# A nanobody against a DUF86 protein

The target is a DUF86-containing protein from Campylobacterales.

Target sequence: MSKESISKVYLILEKIDYIEQIVDNSGSITKALEDYVTDRPAILMHLTAIAEQFNKLKKEHADDILSAFDDNDVKGMYDVRTYIAHDYEGVNLAIVEWIIRNGLPKFKEQCKTLINT

Starting nanobody, numbered sequentially along the chain: QVQLVESGGGVVQPGRSLRLSCAASGSTDRIIIMGWYRQAPGKQRELVASIHRYLGFINYADSVKGRFTISRDNSKNTMYLQMNSLKPEDTAVYYCYALVALDEDGDSGAAETYWGQGTQVTVSS

The predicted pose of the binder on its target:
């Protein structure tokens, strides 16, 4: 694994940690996402940054890193900017909550495994 | 660049089932989310169910949870809505929709929503 590619794994971990802190301070994922002024925009920006790291890893063909993740989860993260940018209504908050609840804990453990090897 | 064609609507008695289909054609490889909205006379259009192409994410309106099941067959570019235990309040025009990425690389996040023409579901005794 190159030093440049592994730095993206560290950045993913950093952004996950920021989202977890925001959720913790707000008391729940739902409460954080209801805060239109502060917590929601911050969470969405961090999710976008995570998605950009996966896109960069894809474009540099970092398959040794990408293989540590579920293929559909990585492909789903390529779609994240579209969820966030397209619509403030309907589906995008529900899928954002789903990612925080189900996706990010899995990514966090997979990133930790990569760093310790 | 995506066309959506619904089928499977009809008139049924309460407690019965229907299965809606939505066949997609065109740039189907860029479909990110598919789903169903419904609109009853005099009401606003409401989300019924949606499904993401890669994630295990499926979303249902509270009013249909446990009764409706959305599924997707990517090999046929078709989405289904299995509607069980139908009630008179499920009476509506059901619209298939798709969120379609406009950018080949997805870098801009640009997308557009496409709608089918709708199919009528009527639940009455």
């Amino acid at each position: 694994m190159s030093k440049e590619s592994i730095s993206k794994v560290y950045l993913i971990l950093e952004k996950i940690d920021y989202i977890e802190q925001i959720v913790d301070n707000s008391g729940s994922i739902t409460k954080a996402l209801e805060d239109y002024v502060t917590d929601r925009p911050a969470i969405l920006m961090h999710l976008t940054a995570i998605a950009e790291q996966f896109n960069k890893l894809k474009k540099e063909h970092a398959d040794d890193i990408l293989s540590a993740f579920d293929d559909n989860d990585v492909k789903g993260m390529y779609d994240v900017r579209t969820y966030i940018a397209h619509d403030y209504e309907g589906v995008n908050l529900a899928i954002v909550e789903w990612i925080i609840r189900n996706g990010l804990p899995k990514f966090k453990e997979q990133c930790k495994t990569l760093i310790n090897t | 660049q995506v066309q959506l064609v619904e089928s499977g609507g009809g008139v049924v008695q309460p407690g019965r089932s229907l299965r809606l289909s939505c066949a997609a054609s065109g740039s189907t490889d860029r479909i990110i989310i598919m789903g169903w909205y419904r609109q009853a006379p005099g009401k606003q259009r409401e989300l019924v169910a949606s499904i993401h192409r890669y994630l295990g994410f499926i979303n249902y309106a509270d009013s249909v949870k446990g009764r409706f099941t959305i599924s997707r067959d990517n090999s046929k570019n078709t989405m289904y809505l299995q509607m069980n235990s139908l009630k008179p309040e499920d009476t509506a025009v059901y619209y298939c929709y798709a969120l379609v990425a406009l950018d080949e690389d997805g870098d801009s996040g640009a997308a557009e929503t496409y709608w089918g023409q709708g199919t009528q579901v009527t639940v009455s005794s």

All structures here are computed, and each effect reflects how favorably a prediction rates the interface, with nothing measured.

## The CDR loops against the target's helices

The starting nanobody is our first template, the running best that each design modifies and is compared with. We begin with I32F, I33E and L99I. In CDR1, I32 rests on target D79 and T82, and I33 grazes target Y83 and V91; in CDR3, L99 grazes target T82. With these changes, predicted binding weakens sharply, so the template stays. The new F32 and I99 both pack against target Y83, but binder H52 loses its hydrogen bond to that tyrosine. A charge at 33, beside nonpolar surface, may also be costly.

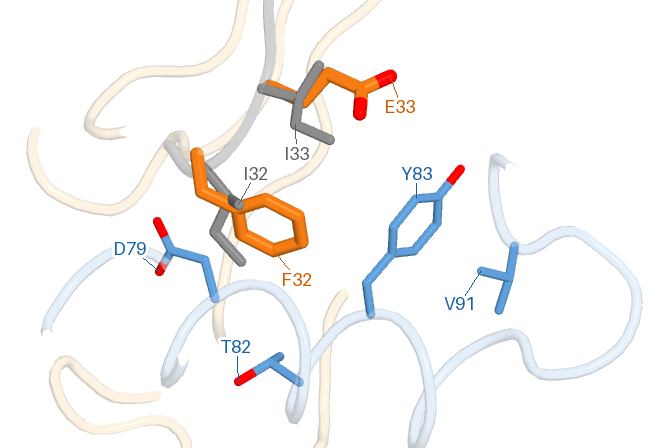
I32F and I33E near target D79, T82, Y83 and V91, with old side chains gray, new ones orange and target residues blue. Dashes in these pictures mark polar contacts in a single prediction; the description keeps to bonds found in a majority of the models.

Next come R53G, F57Y and D107N. In CDR2, R53 has no steady partner and F57 lies against target A94, I95 and W98; in CDR3, D107 forms salt bridges with target K59 and R81. The sequence containing these changes is predicted to bind far more loosely and is dropped. No reliable pose emerges. Neutralizing D107 and adding a hydroxyl at a hydrophobic patch are both plausible causes.

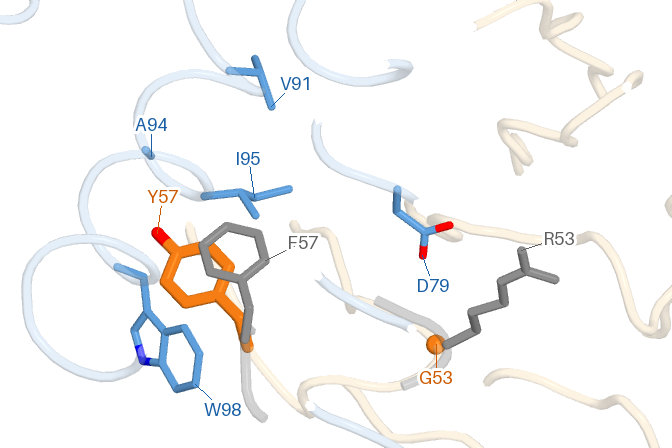
F57Y and R53G with target D79, A94, I95 and W98.

I32S puts a small polar residue where isoleucine touches target D79 and T82. As I read the prediction, it is a non-event for binding, and the template keeps I32. Serine contacts target D79 and Y83, while binder L99 settles against T82. Position 32 apparently does not need hydrophobic bulk.

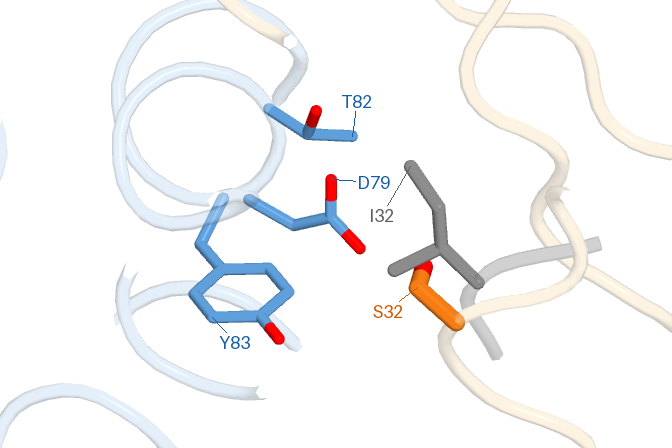
I32S with target D79, T82 and Y83.

I33F enlarges a side chain that only brushes target Y83 and V91. The computed outcome is a less stable complex, so I33 stays. The ring packs against target Y83, V91 and I95, while framework residue L47 loses V91. More contact at one position need not help, perhaps because the ring crowds its neighbors.

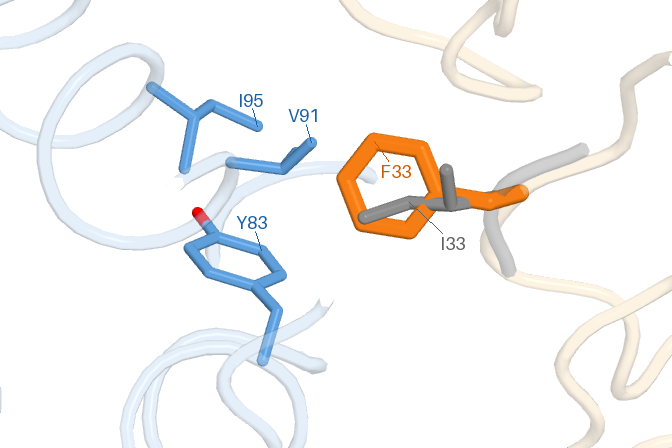
I33F with target Y83, V91 and I95.

Now take L55M, F57T and L99K. In CDR2, L55 touches target D73, G76, W98 and I99, and F57 covers A94, I95 and W98; binder L99 lightly meets target T82. With these changes, modelled binding weakens greatly, and none is kept. The complex has no dependable pose. Threonine probably covers the hydrophobic patch poorly, though either other change could contribute.

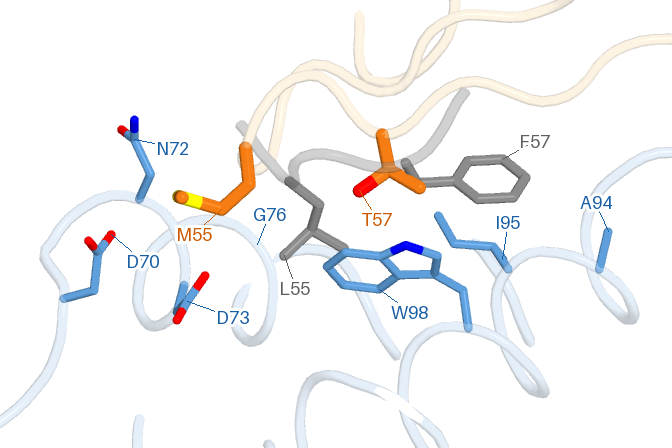
L55M and F57T, laid onto the earlier design's pose, near target D73, G76, A94, I95 and W98.

F57L keeps the residue facing target A94, I95 and W98 hydrophobic but removes its ring. This sequence is expected to bind more loosely, and F57 remains. Leucine still reaches target I95 and W98 but misses A94, suggesting that shape matters here as well as hydrophobicity.

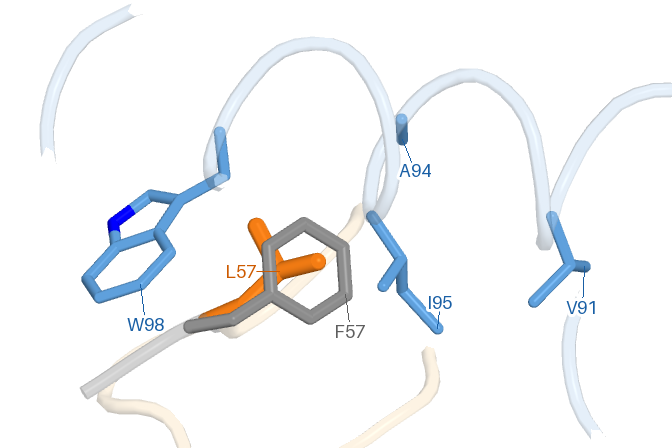
F57L with target V91, A94, I95 and W98.

## CDR3 and CDR2 across the binding face

L99F places a ring in CDR3, where leucine only skims target T82. To my eye, the prediction shows a gain for binding, and this design becomes the template. F99 packs against target T82 and H86. Elsewhere, binder R30 forms a salt bridge with target D79 and binder Y37 meets target Y88, while L47 leaves V91. The flat ring probably fills space that leucine leaves open.

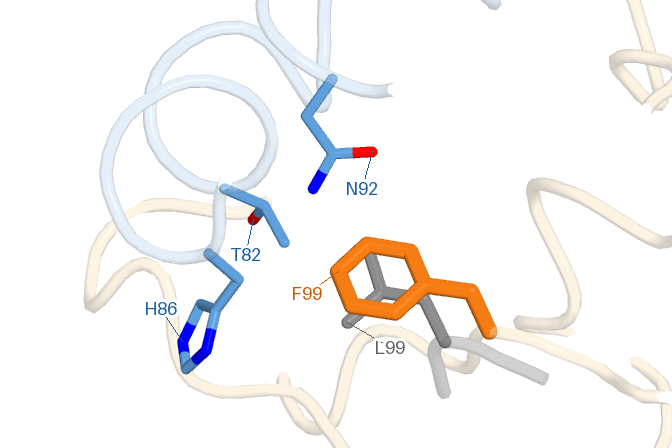
L99F with target T82, H86 and N92.

The next design combines F57W, D105N and S108K. F57 now covers target V91, A94, I95 and W98. In CDR3, D105 brushes target N55, K59 and Y78, and S108 brushes R81. The predicted outcome is a strongly destabilized complex, so the template stands. W57 keeps the same partners, N105 grazes target R81, and K108 finds no steady contact. Binder R53 replaces R30 on target D79, and H52 loses its hydrogen bond to Y83. Making CDR3 more positive near target K59 and R81 may hurt, as may the larger ring.

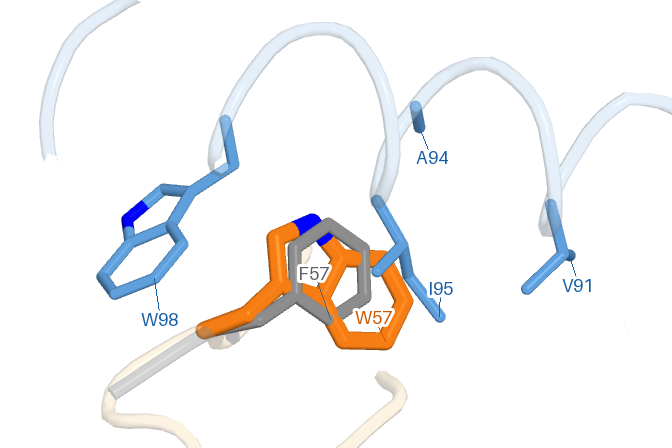
F57W with target V91, A94, I95 and W98.

Consider L55Y, G56W and A110T. L55 sits against target D73, G76, W98 and I99, G56 just reaches W98, and A110 in CDR3 skims T82 and H86. With these changes, predicted binding weakens greatly, and they are discarded. The pose shifts: W56 takes over the leucine's partners, adds target M77 and V80, and hydrogen-bonds to D73. Y55 has no steady contact, and T110 still only skims. The paired large rings may force the nanobody into a poorer seat.

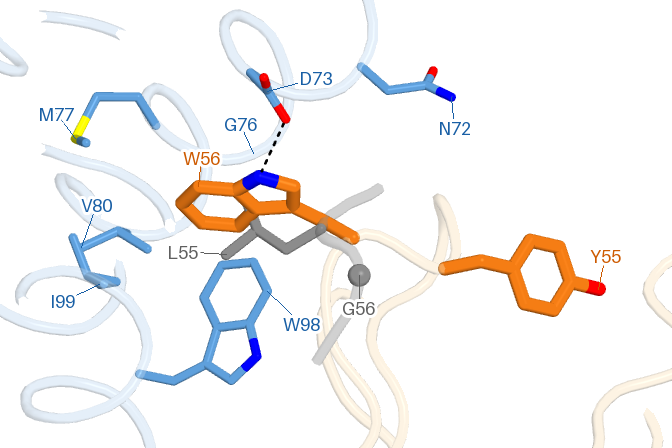
G56W and L55Y with target D73, G76, M77, V80, W98 and I99.

H52F replaces a CDR2 histidine that hydrogen-bonds to target Y83 and packs against Y83 and I95. The sequence containing H52F is predicted to bind more tightly and becomes the template. Phenylalanine keeps both packing partners without the hydrogen bond. Binder R53 takes over the salt bridge to target D79 from R30, and Y54 also packs against D79. A nonpolar ring seems to suit this site better, since burying histidine means stripping water from its nitrogens.

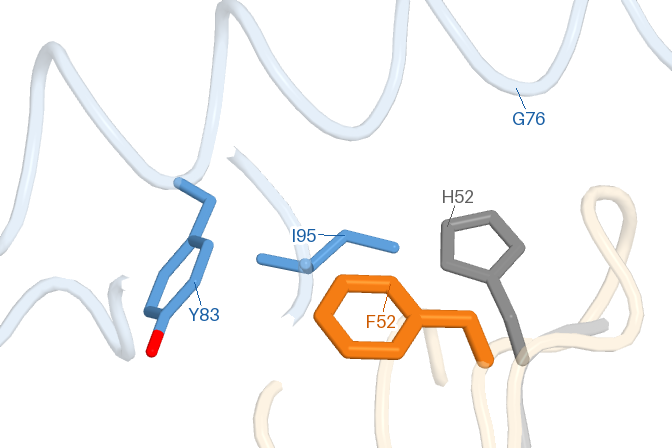
H52F with target G76, Y83 and I95.

A110D adds a charge where alanine makes glancing contact with target T82. On my reading, predicted binding is about the same, so the template keeps A110. Aspartate touches T82 just as lightly, and probably stays mostly in water.

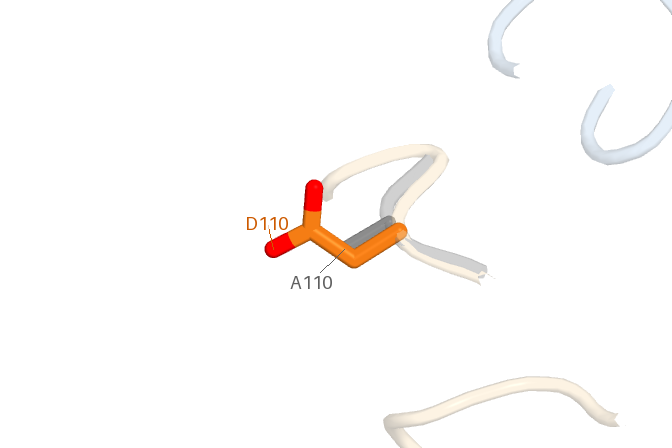
A110D, with no target residue close enough to be drawn.

## CDR2 and its surroundings

F57W now appears alone, enlarging the ring on target A94, I95 and W98. Its computed effect is to destabilize the complex, and F57 stays. Tryptophan has the same partners, but binder L55 loses target I99. Since leucine also falls short, phenylalanine seems the right size to cover the patch without disturbing its neighbor.

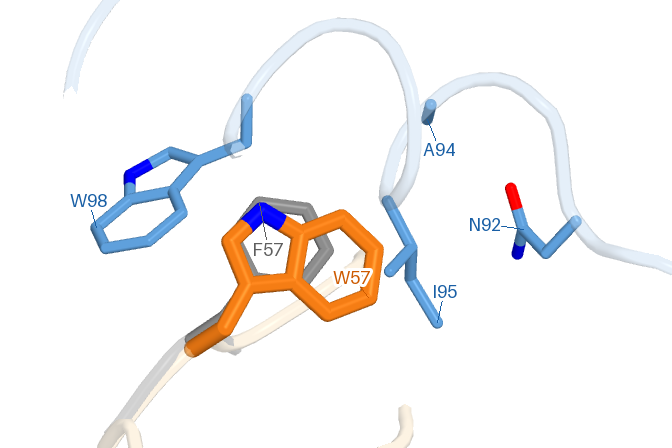
F57W with target N92, A94, I95 and W98.

Next are L55T, F57A and F99H. L55 contacts target G76, W98 and I99, F57 contacts A94, I95 and W98, and binder F99 contacts target Y83 and H86. With these changes, expected binding weakens severely, and the template is unchanged. The prediction cannot place the nanobody with confidence. Each change makes a hydrophobic contact residue smaller or more polar, which probably leaves too little to hold the pose.

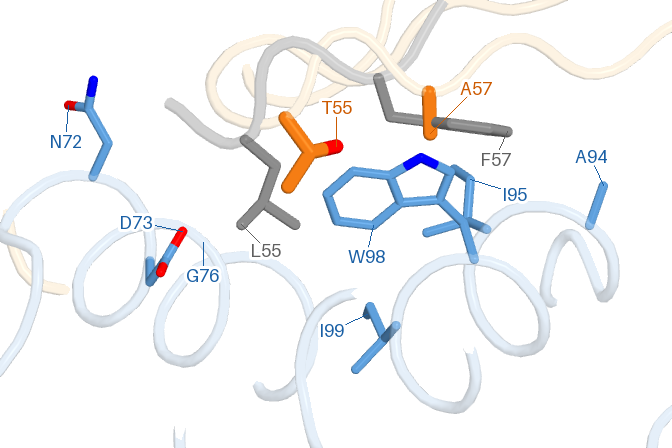
L55T and F57A with target G76, A94, I95, W98 and I99.

R53N replaces the arginine that forms a salt bridge with target D79. This sequence is predicted to bind more loosely, so R53 is retained. Asparagine finds no steady partner, and binder Y54 also loses D79. In this template, arginine's reach and positive charge appear to secure CDR2 against the aspartate.

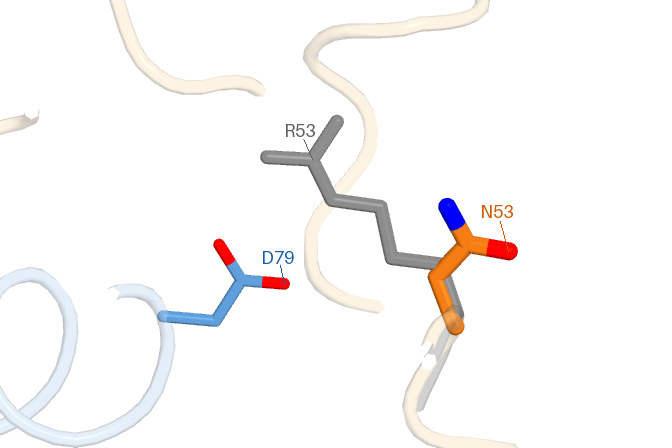
R53N with target D79.

F52H and F99L restore the starting residues, and A110F accompanies them. F52 lies against target Y83 and I95, F99 against Y83 and H86, and A110 grazes T82. I read the prediction as a large loss for binding, and the template stays. H52 regains its hydrogen bond to target Y83 but loses I95, L99 meets Y88 instead of the ring's partners, and F110 has no steady contact. This fits the earlier gains from both phenylalanines, although A110F may share the blame.

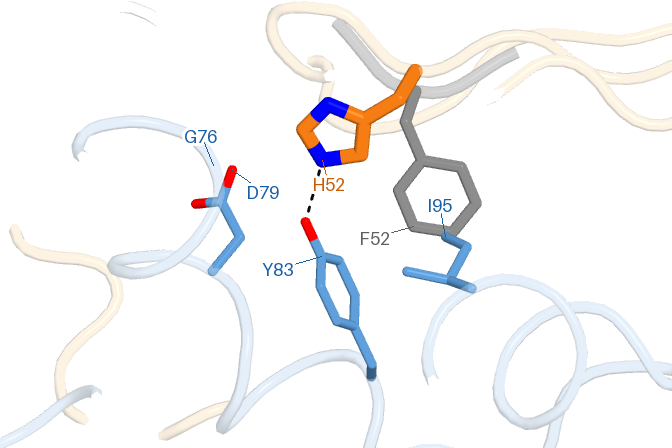
F52H with target G76, D79, Y83 and I95.

## Around target H86 and Y83

S108T, A110D and A111G all lie in CDR3. S108 has no steady partner, A110 brushes target T82, and A111 packs against target H86 and hydrogen-bonds to it through the backbone. The predicted outcome is a more stable complex, and this design becomes the template. D110 now packs against and hydrogen-bonds to H86, G111 keeps the backbone bond, and binder G109 gains one to target R81. T108 has no steady contact. A110D alone was neutral, so its neighbors seem to matter; glycine may let the loop bend into place.

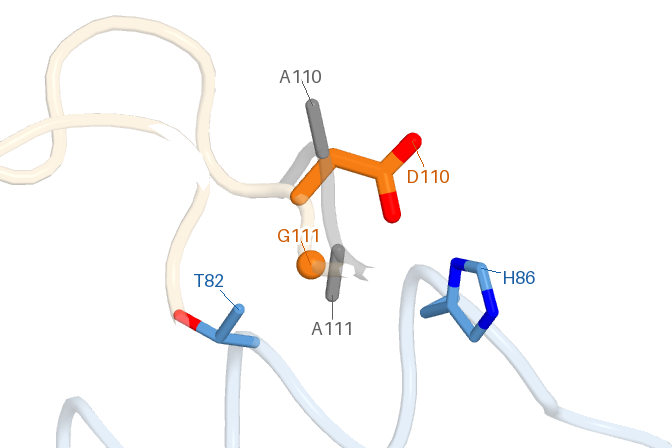
A111G and A110D with target T82 and H86.

I33W puts a large ring in CDR1, where isoleucine now packs against target Y83. With I33W, modelled binding weakens sharply, so I33 stays. Tryptophan touches Y83, but binder F52 loses its contact there. As with I33F, extra bulk seems to displace a neighbor.

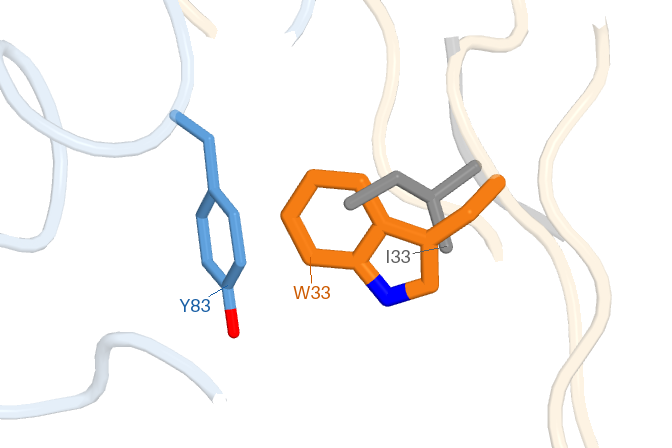
I33W with target Y83.

G111D adds a charged side chain to the glycine whose backbone hydrogen-bonds to target H86. The sequence containing G111D is predicted to bind far more loosely and is not kept. Aspartate packs against H86, but the backbone bond disappears. Binder F99 leaves target T82 and H86 for D87, and binder G106 loses its backbone bond to target Y78. Alanine and glycine both allow the bond to H86, so the loop probably needs a small residue here.

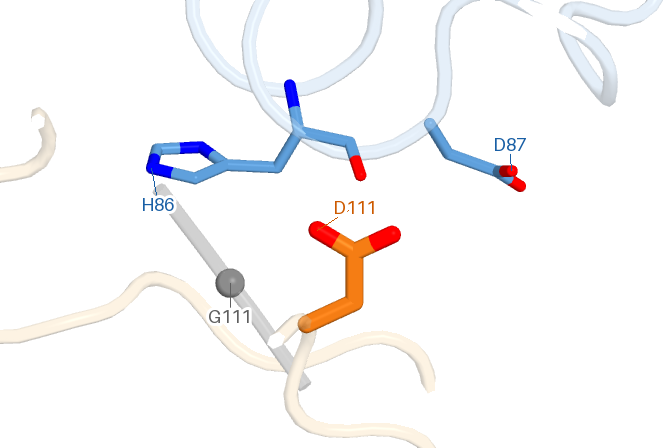
G111D near target H86 and D87, with the old binder laid onto the new pose.

## What this target wants

The best design carries H52F, L99F, S108T, A110D and A111G. It is predicted to bind far better than the starting nanobody, with a confidently modelled interface.

Final sequence: QVQLVESGGGVVQPGRSLRLSCAASGSTDRIIIMGWYRQAPGKQRELVASIFRYLGFINYADSVKGRFTISRDNSKNTMYLQMNSLKPEDTAVYYCYAFVALDEDGDTGDGETYWGQGTQVTVSS

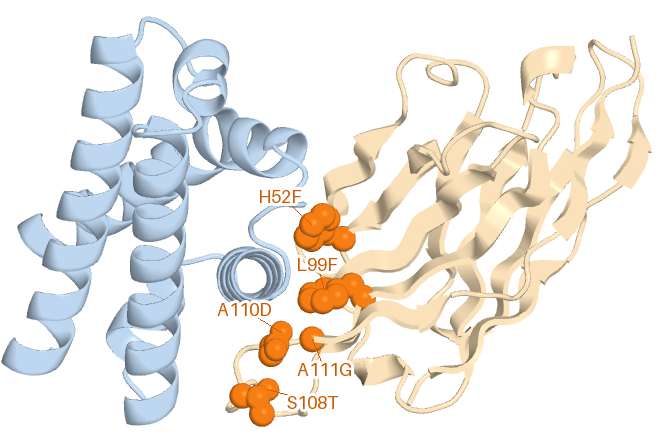
The whole final complex, with the target pale blue, the binder pale orange and side chains that differ from the start as orange spheres.

The predictions favor hydrophobic side chains fitted closely to the target's helices. Phenylalanine is preferred at binder position 52, against target V80, Y83 and I95; at 57, against A94, I95 and W98; and at 99, against T82, Y83 and H86. Binder L55 extends this surface over target G76, W98 and I99, and Y54 covers N72, K75, G76 and D79, though neither is tested alone.

Polar contacts complete the interface. The predictions favor arginine at 53 opposite target D79, and binder D107, never changed on its own, pairs with target K59. The backbone of binder G106, G109 and G111 bonds to target Y78, R81 and H86, respectively. Aspartate at 110 engages H86 when T108 and G111 accompany it.

Position 32 tolerates serine, but the predictions argue against large rings at 33, leucine or tryptophan at 57, and aspartate at 111. Making CDR3 more positive and placing bulky rings at 55 and 56 also look unfavorable, on the weaker evidence of combined changes. Throughout, they favor side chains that fill the available space while leaving their neighbors' contacts intact.